The binder covers a surface of the target that is rich in aromatic side chains, spread across several strands and the loops around them, with the amino-terminal segment along one edge. The target is a DUF1801 domain-containing protein from Bacteroidota, possibly just one domain of it. The binder is a 64-residue helical miniprotein that makes most of its contacts through helix 1 and a few through helix 3. Every structure and outcome here is computed, and none is measured.

Target sequence: MANYKFVSVDDYSRHIPKEHSKQFSELRNNIKSTIPEAEEIISYNMPAYKYNGILVYFAFFPNHIEFYPTPSGIAKFKEQLRDFVFAKGSIKFSFDKELPKKLIEDICKFRLDEKKRNKKTNH

Starting binder sequence: MSDKSYKEYRKNLDKMKPFIDMLIAMDAGENVSVADFLEKLEKSDLDPEVKRDLFEELVKVLNR

Backbone model:
């Protein structure tokens, strides 16, 4: 892109407004501890976690956090998403509510397991 | 990184989101209309450099 580009998730973290820094660290650490097999990268200029393709992304928008488990993650967890604003491939998290730690963990585990199965059957 | 460059990124971020969402869906194997992506991109008020970068990302996704 001919615009601003982050070179790492550490670089991304340095630009998070101070009032959201705790939530950033909580989300990042929750994902990393849940799926340590995944490589932490930047993709589409957002933090992303890769294991045989991308498992999840997240981004801090000006007024909310967007978490991207991609469409299969949304479909699998649709019942638990009833109280969230979500789209086909993403979920909005409000800055003024606690992150749904267990839900994020369960989604990440599902995505990792799904990619482990697909690695055995796709090239 | 300069404050000016980051402020420009933030200004465009909400406008870029629909295209990022479509690219992620395509990468995940969803059937997303390329024609719809291109029409929306052309009609958007994003800077020409940003439009070019999003188009390049589309090409990368289609070649995977």
């Amino acid at each position: 892109m001919a615009n601003y580009k982050f070179v790492s998730v550490d670089d991304y973290s340095r630009h998070i407004p101070k009032e959201h820094s705790k939530q950033f660290s909580e989300l990042r650490n929750n994902i990393k501890s849940t799926i340590p097999e995944a490589e932490e990268i930047i993709s589409y200029n957002m933090p992303a976690y890769k294991y045989n393709g991308i498992l999840v992304y997240f981004a801090f928008f000006p007024n909310h956090i967007e978490f991207y488990p991609t469409p299969s993650g949304i479909a699998k967890f649709k019942e638990q998403l009833r109280d969230f604003v979500f789209a086909k491939g993403s979920i909005k998290f409000s800055f003024d509510k606690e992150l749904p730690k267990k839900l994020i963990e369960d989604i990440c585990k599902f995505r990792l397991d799904e990619k482990k199965r697909n690695k055995k059957t796709n090239h | 990184m300069s404050d000016k460059s980051y402020k420009e990124y933030r200004k465009n971020l909400d406008k870029m989101k629909p295209f990022i969402d479509m690219l992620i869906a395509m990468d995940a194997g969803e059937n997303v209309s390329v024609a719809d992506f291109l029409e929306k991109l052309e009609k958007s008020d994003l800077d020409p450099e940003v439009k070019r970068d999003l188009f390049e990302e589309l090409v990368k996704v289609l070649n995977r």

Each mutant is made from the best design so far and compared with it. Mutations always refer to the binder.

We begin with R10H, K17V and E49I. In helix 1, R10 grazes target P62, while K17 lies against target F61 and forms a salt bridge with target E66. In helix 3, E49 touches target A2. Predicted binding deteriorates sharply. H10 reaches target F61 and P62, and I49 keeps the old contact, but V17 retains only F61. Losing the salt bridge is a plausible cause, along with the lost hydrogen bonds from binder Y6 to the backbone of target H15 and from binder D21 to target Y68.

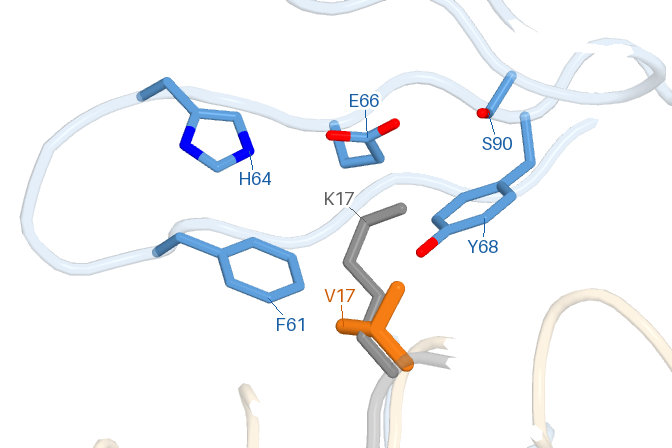
K17V beside target F61, E66 and Y68, with the old side chain gray, the new one orange and target residues blue. The close-ups each come from a single predicted structure, whose polar contacts are dashed; some don't hold up in repeat predictions, and the text doesn't count them.

The next mutant combines D27Q, D53A and E57R. D27 in helix 1 hydrogen-bonds to target Y44. In helix 3, D53 brushes target N3 and E57 rests on Y44. For this variant, the interface is predicted to bind worse. Q27 and R57 preserve their contacts with Y44, and A53 gives up only a marginal one. The contacts do not explain the decline, though removing three negative charges may matter.

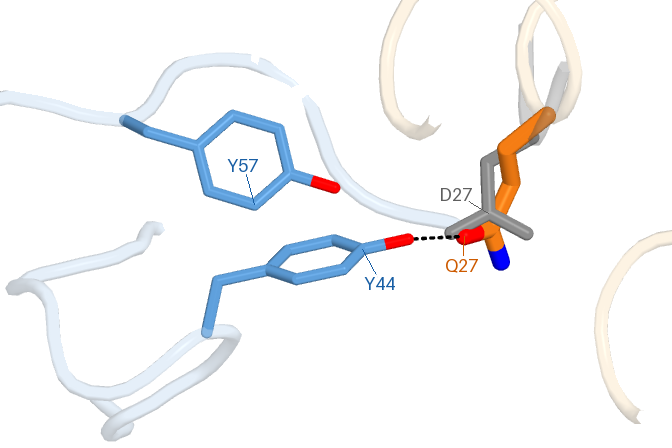
D27Q with target Y44 and Y57.

Now take L13F, L23K and V61P. In helix 1, L13 leans on target F61 and L23 on target Y44, which V61 in helix 3 only skims. The combination is likely a major setback. F13 spreads over target M46, A59 and F61, K23 hydrogen-bonds to Y44, and P61 loses contact. The binder shifts, however, and its I20 leaves M46. The larger ring may displace helix 1, and proline may distort the end of helix 3.

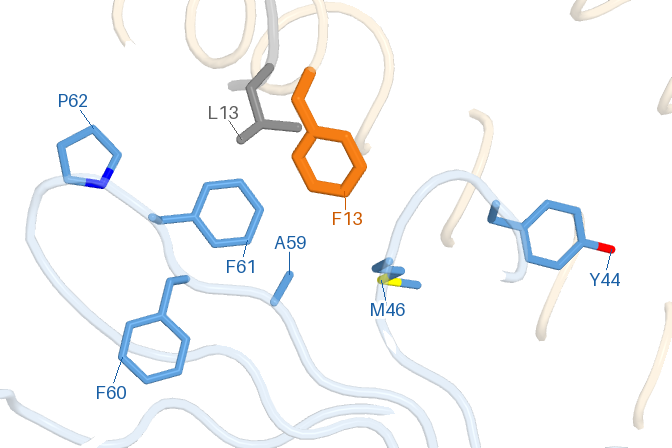
L13F with target M46, A59 and F61.

D14N, I20S and I24L all lie in helix 1. D14 touches target P62, I20 sits on target M46, and I24 nestles among target Y44, Y57 and Y68. Predicted affinity turns out much lower. The model cannot place this binder reliably, so no new contacts can be read. A small, polar serine would cover methionine poorly, which makes I20S a reasonable suspect.

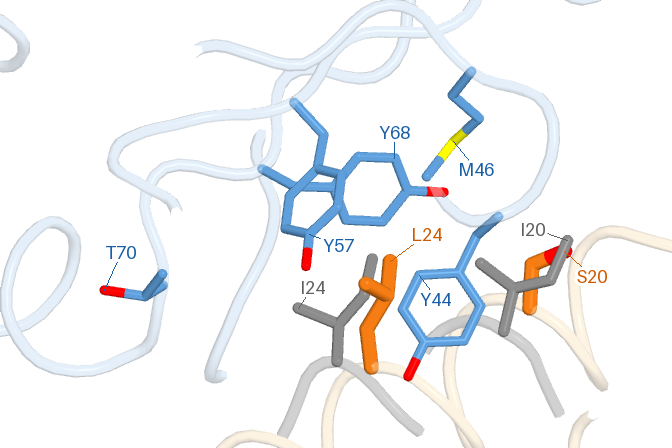
I20S and I24L with target Y44, M46, Y57 and Y68.

Consider K17F, E49N and L54M. K17 pairs with target E66 beside F61, E49 contacts target A2, and L54 in helix 3 has no stable target partner. In a word, the prediction is worse, and by a wide margin. F17 meets target F61, E66 and Y68, N49 hydrogen-bonds to the backbone of target M1, and M54 stays off the interface. As with valine at 17, the salt bridge and binder D21's hydrogen bond to Y68 both vanish, suggesting that nonpolar contact cannot replace them.

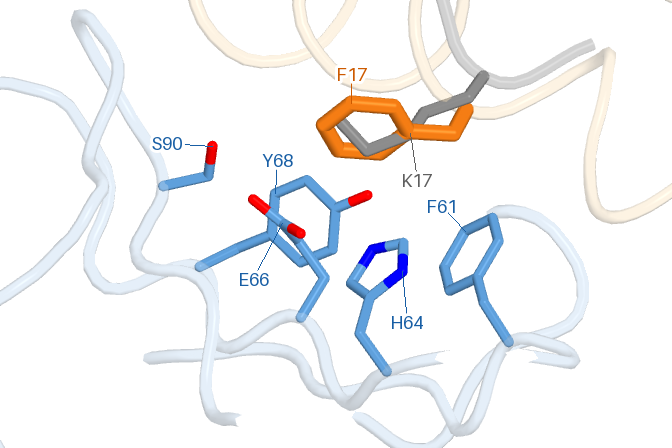
K17F with target F61, E66 and Y68.

Another mutant pairs Y6L with K17R. Y6, early in helix 1, lies against target Y4, F6 and H15 and hydrogen-bonds to the H15 backbone; K17 engages target F61 and E66. With these mutations in place, the binder is expected to bind worse. R17 keeps both F61 and the salt bridge, whereas L6 hardly reaches H15. The missing tyrosine ring and hydroxyl are the likelier cause, although arginine is not tested alone.

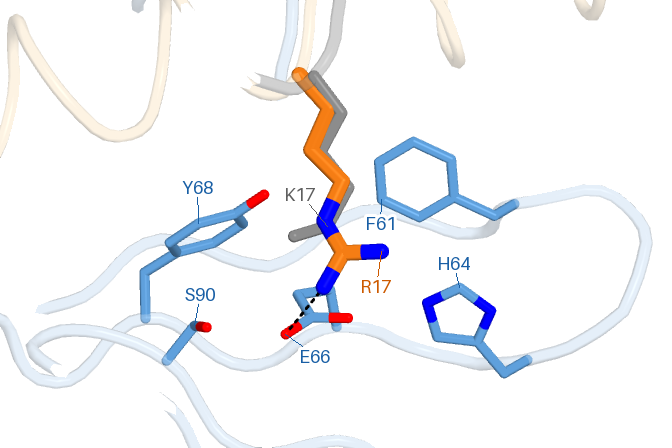
K17R with target F61 and E66.

I20G and E57L replace the isoleucine on target M46 and the glutamate on target Y44. Modelled binding deteriorates steeply, and no dependable arrangement of the complex emerges. Glycine removes the side chain altogether and tends to destabilize helices. Together with the serine mutant, this suggests that position 20 needs nonpolar bulk.

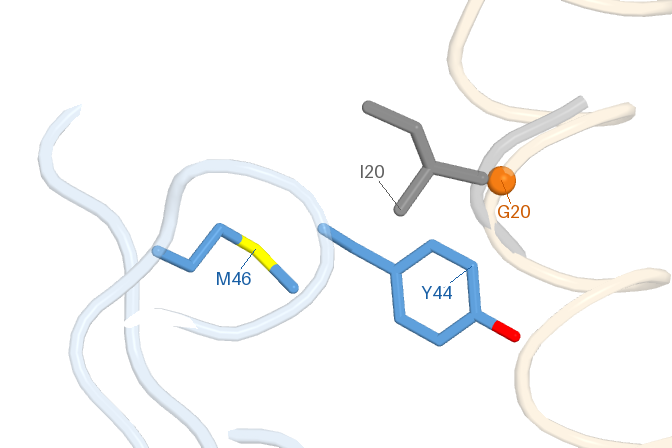
I20G with target Y44 and M46.

Next come I20Y, I24L and A28N, all in helix 1. I20 covers target M46, I24 meets target Y44, Y57 and Y68, and A28 lightly touches target T70 and P71. This variant is predicted to bind far worse. Y20 keeps M46 and adds Y44, L24 keeps the same tyrosines, and N28 settles against T70 and P71. The contacts offer no explanation, but tyrosine or leucine may be the wrong shape for this patch.

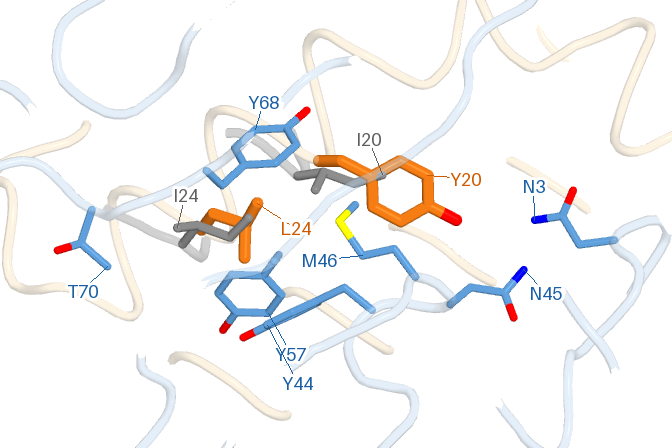
I20Y and I24L with target Y44, M46, Y57 and Y68.

I24V and A25Y alter neighbors in helix 1. I24 lies among target Y44, Y57 and Y68, while A25 makes no lasting target contact. The pair is likely an improvement. V24 keeps those tyrosines, Y25 lies against target P71 and K88, and binder D27 gains a hydrogen bond to target Y57. Aromatic rings sit well on proline and on the hydrocarbon stem of lysine, so Y25 may supply the gain, though valine could also ease the fit. This becomes the best design so far.

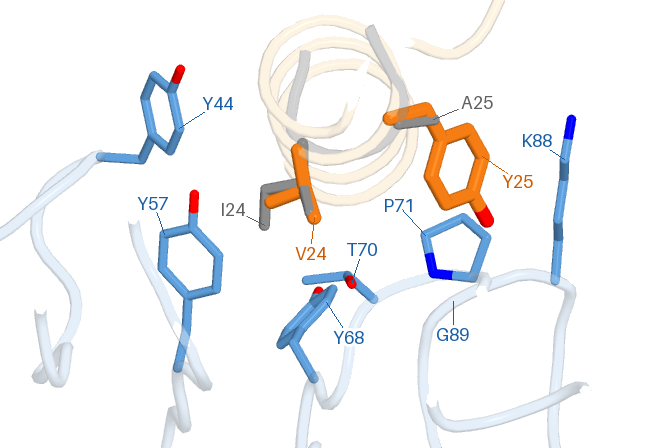
I24V and A25Y with target Y44, Y57, Y68, P71 and K88.

On that background come E8Q and E57M. E8 in helix 1 has no consistent target partner, and E57 rests on target Y44. Predicted affinity turns out essentially unchanged. Q8 grazes target M1 and A2, and M57 stays on Y44. Binder E49 and D53 gain hydrogen bonds near the target's amino terminus, while V24 loses Y44, so the changes may offset each other. Neither mutation is kept.

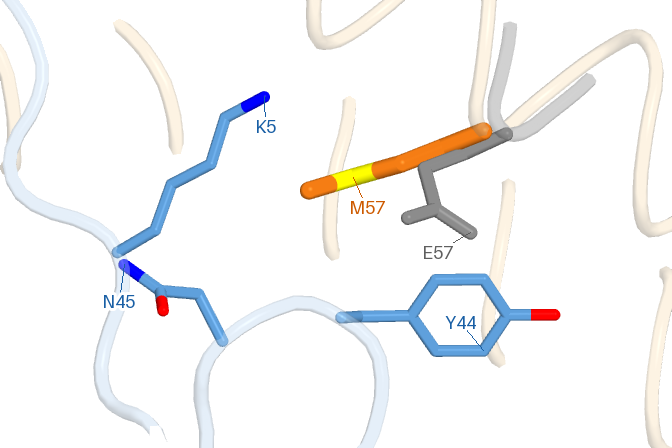
E57M with target K5, Y44 and N45.

Y9F and D14F put two phenylalanines into helix 1. In the best design so far, Y9 contacts target M1, Y4 and F6 and hydrogen-bonds to target N45, while D14 touches target P62. The computed verdict, in a word, is worse. F9 keeps Y4 and F6 but, lacking a hydroxyl, cannot bond to N45. F14 reaches target F61, P62 and N63. The lost hydrogen bond may outweigh that added contact, or the ring at 14 may itself fit poorly.

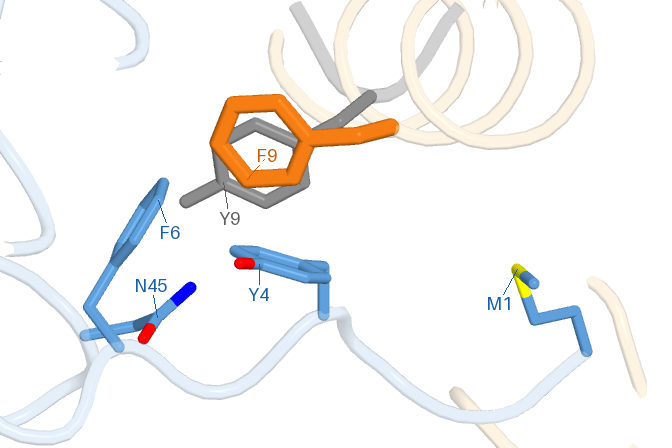
Y9F with target M1, Y4, F6 and N45.

Then come M16W and E49D. M16 in helix 1 touches target M1, and E49 skirts target M1, A2 and N3. With both in place, the binder is predicted to bind worse. W16 leaves M1 and only brushes target N45, while D49 now lies against M1. Perhaps rigid tryptophan cannot adapt to this edge as flexible methionine does.

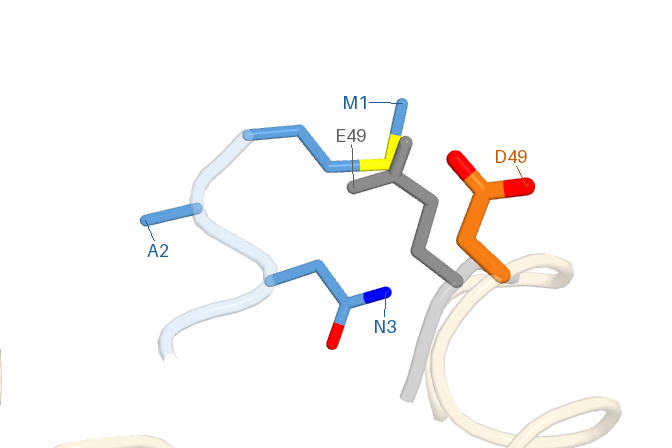
E49D with target M1, A2 and N3.

V24D and E49T replace the valine among target Y44, Y57 and Y68 and the glutamate loosely touching the target's amino terminus. Predicted binding deteriorates greatly. D24 hydrogen-bonds to Y57 and touches target T70 but leaves Y44 and Y68, and T49 just reaches target N3. The binder shifts, and its D27 loses the hydrogen bond to Y57. Burying a charge among aromatic rings probably costs more than the new bond repays.

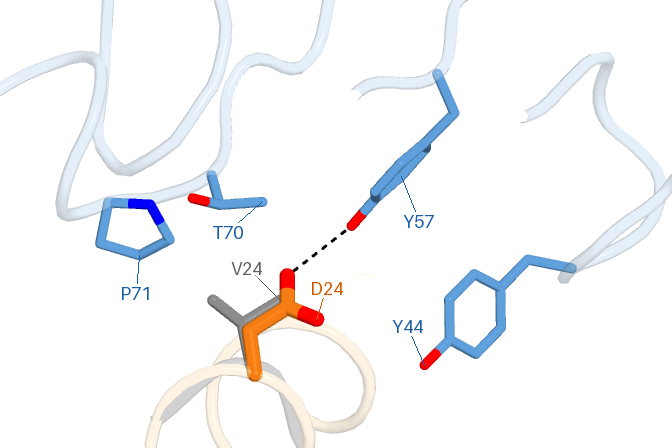
V24D with target Y44, Y57 and T70, the old binder overlaid on the new pose.

Now consider R10M with E57M. R10 at this stage hydrogen-bonds to the backbone of target F61, and E57 lies on target Y44. For this variant, the interface is predicted to bind better. M10 settles against target F61 and P62, M57 keeps Y44, and the backbone of binder M1 bonds to target H15, although binder V24 and V61 lose Y44. Since E57M made no difference alongside E8Q, R10M is the likelier contributor. Methionine should suit this nonpolar patch; histidine reached it too, but in a mutant lacking K17. Both mutations join the best design so far.

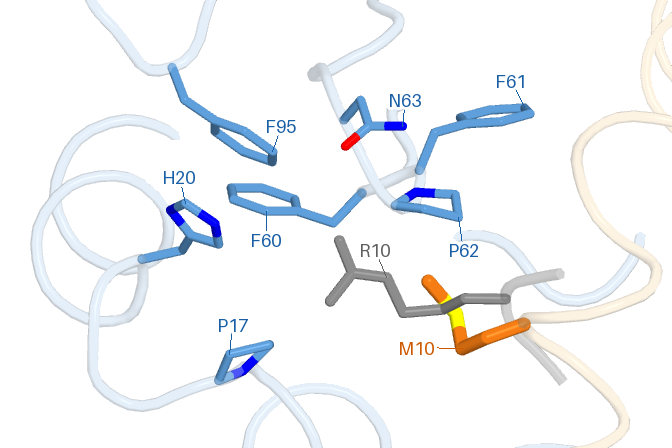
R10M with target F60, F61 and P62.

The next pair is D27M and V50T. D27 lies against target Y44 and hydrogen-bonds to it and to target Y57, while V50 in helix 3 has no regular target contact. This mutant is likely a wash. M27 only skims the tyrosines, but T50 and binder N12 hydrogen-bond to target N3. Either the new bonds compensate, or those of D27 contribute little. The mutations are dropped.

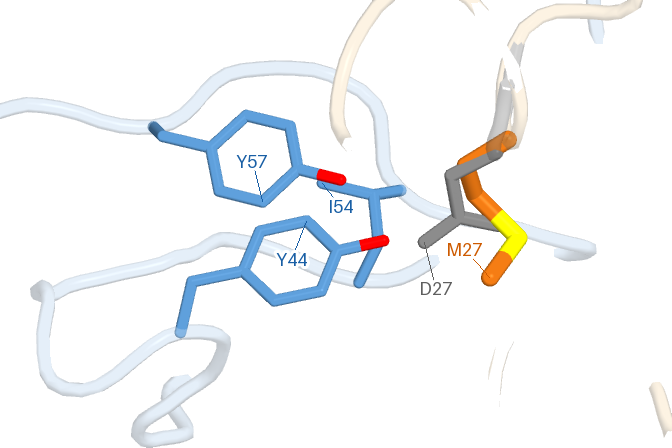
D27M with target Y44, I54 and Y57.

S5A, L23I and D53M span helices 1 and 3. S5 touches target N3 and Y4, L23 rests on target Y44, and D53 lies against Y4 and hydrogen-bonds to it. Predicted affinity turns out higher. A5 keeps Y4, I23 keeps Y44, and M53 contacts both Y4 and target N45. Binder E8 now hydrogen-bonds to Y4, and the backbone of binder M1 to target D11. A more nonpolar cradle for Y4 may explain the gain, though no mutation is isolated. All three are kept.

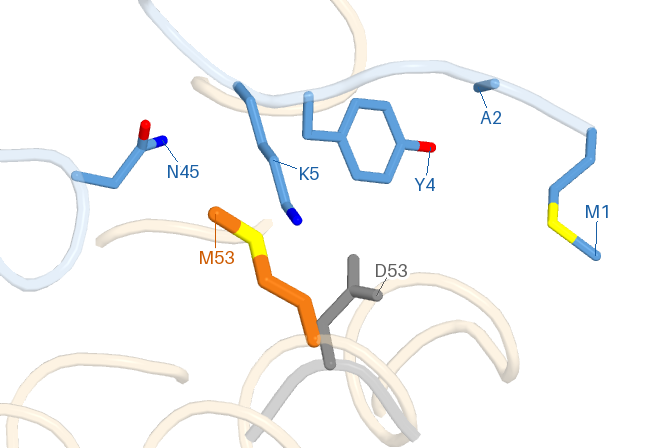
D53M with target Y4, K5 and N45.

This design is the best overall, carrying S5A, R10M, L23I, I24V, A25Y, D53M and E57M. It is predicted to bind far better than the starting design, and its interface is modelled with confidence.

Final binder sequence: MSDKAYKEYMKNLDKMKPFIDMIVYMDAGENVSVADFLEKLEKSDLDPEVKRMLFEMLVKVLNR

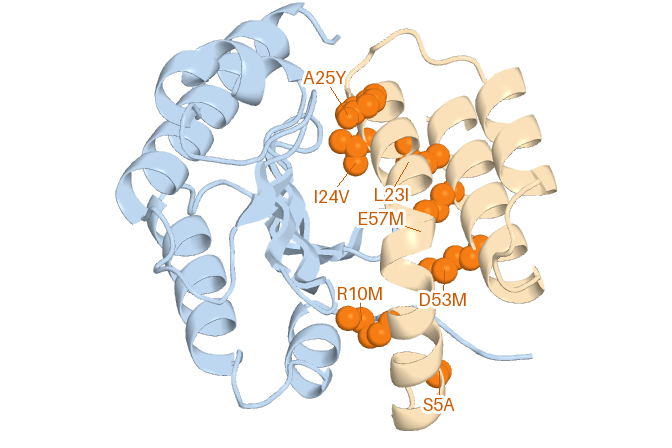
The final complex, with the target pale blue, the binder pale orange and side chains that differ from the start as orange spheres.

For this target, the predictions favor a first helix with a stripe of moderately sized nonpolar side chains: M10 and L13 on target F61, I20 on target M46, I23 on target Y44, and V24 against target Y57 and Y68. They favor tyrosines flanking that stripe, with Y6 on target F6 and H15, Y9 bonding to target N45, and Y25 on target P71 and K88. Polar partners complete it: K17 for target E66, D21 for target Y68 and E30 for target K88, the latter two never mutated. In helix 3, methionines at 53 and 57 suit target Y4 and Y44, while position 27 appears more tolerant.

The predictions disfavor an uncharged residue at 17, a tiny or aromatic one at 20, a charge at 24, and loss of the tyrosines at 6 and 9. Mutants with larger rings at 13, 14 or 16 also fare worse, so extra contact alone is a poor guide. Because the mutations are always made in groups, each of these preferences remains an inference.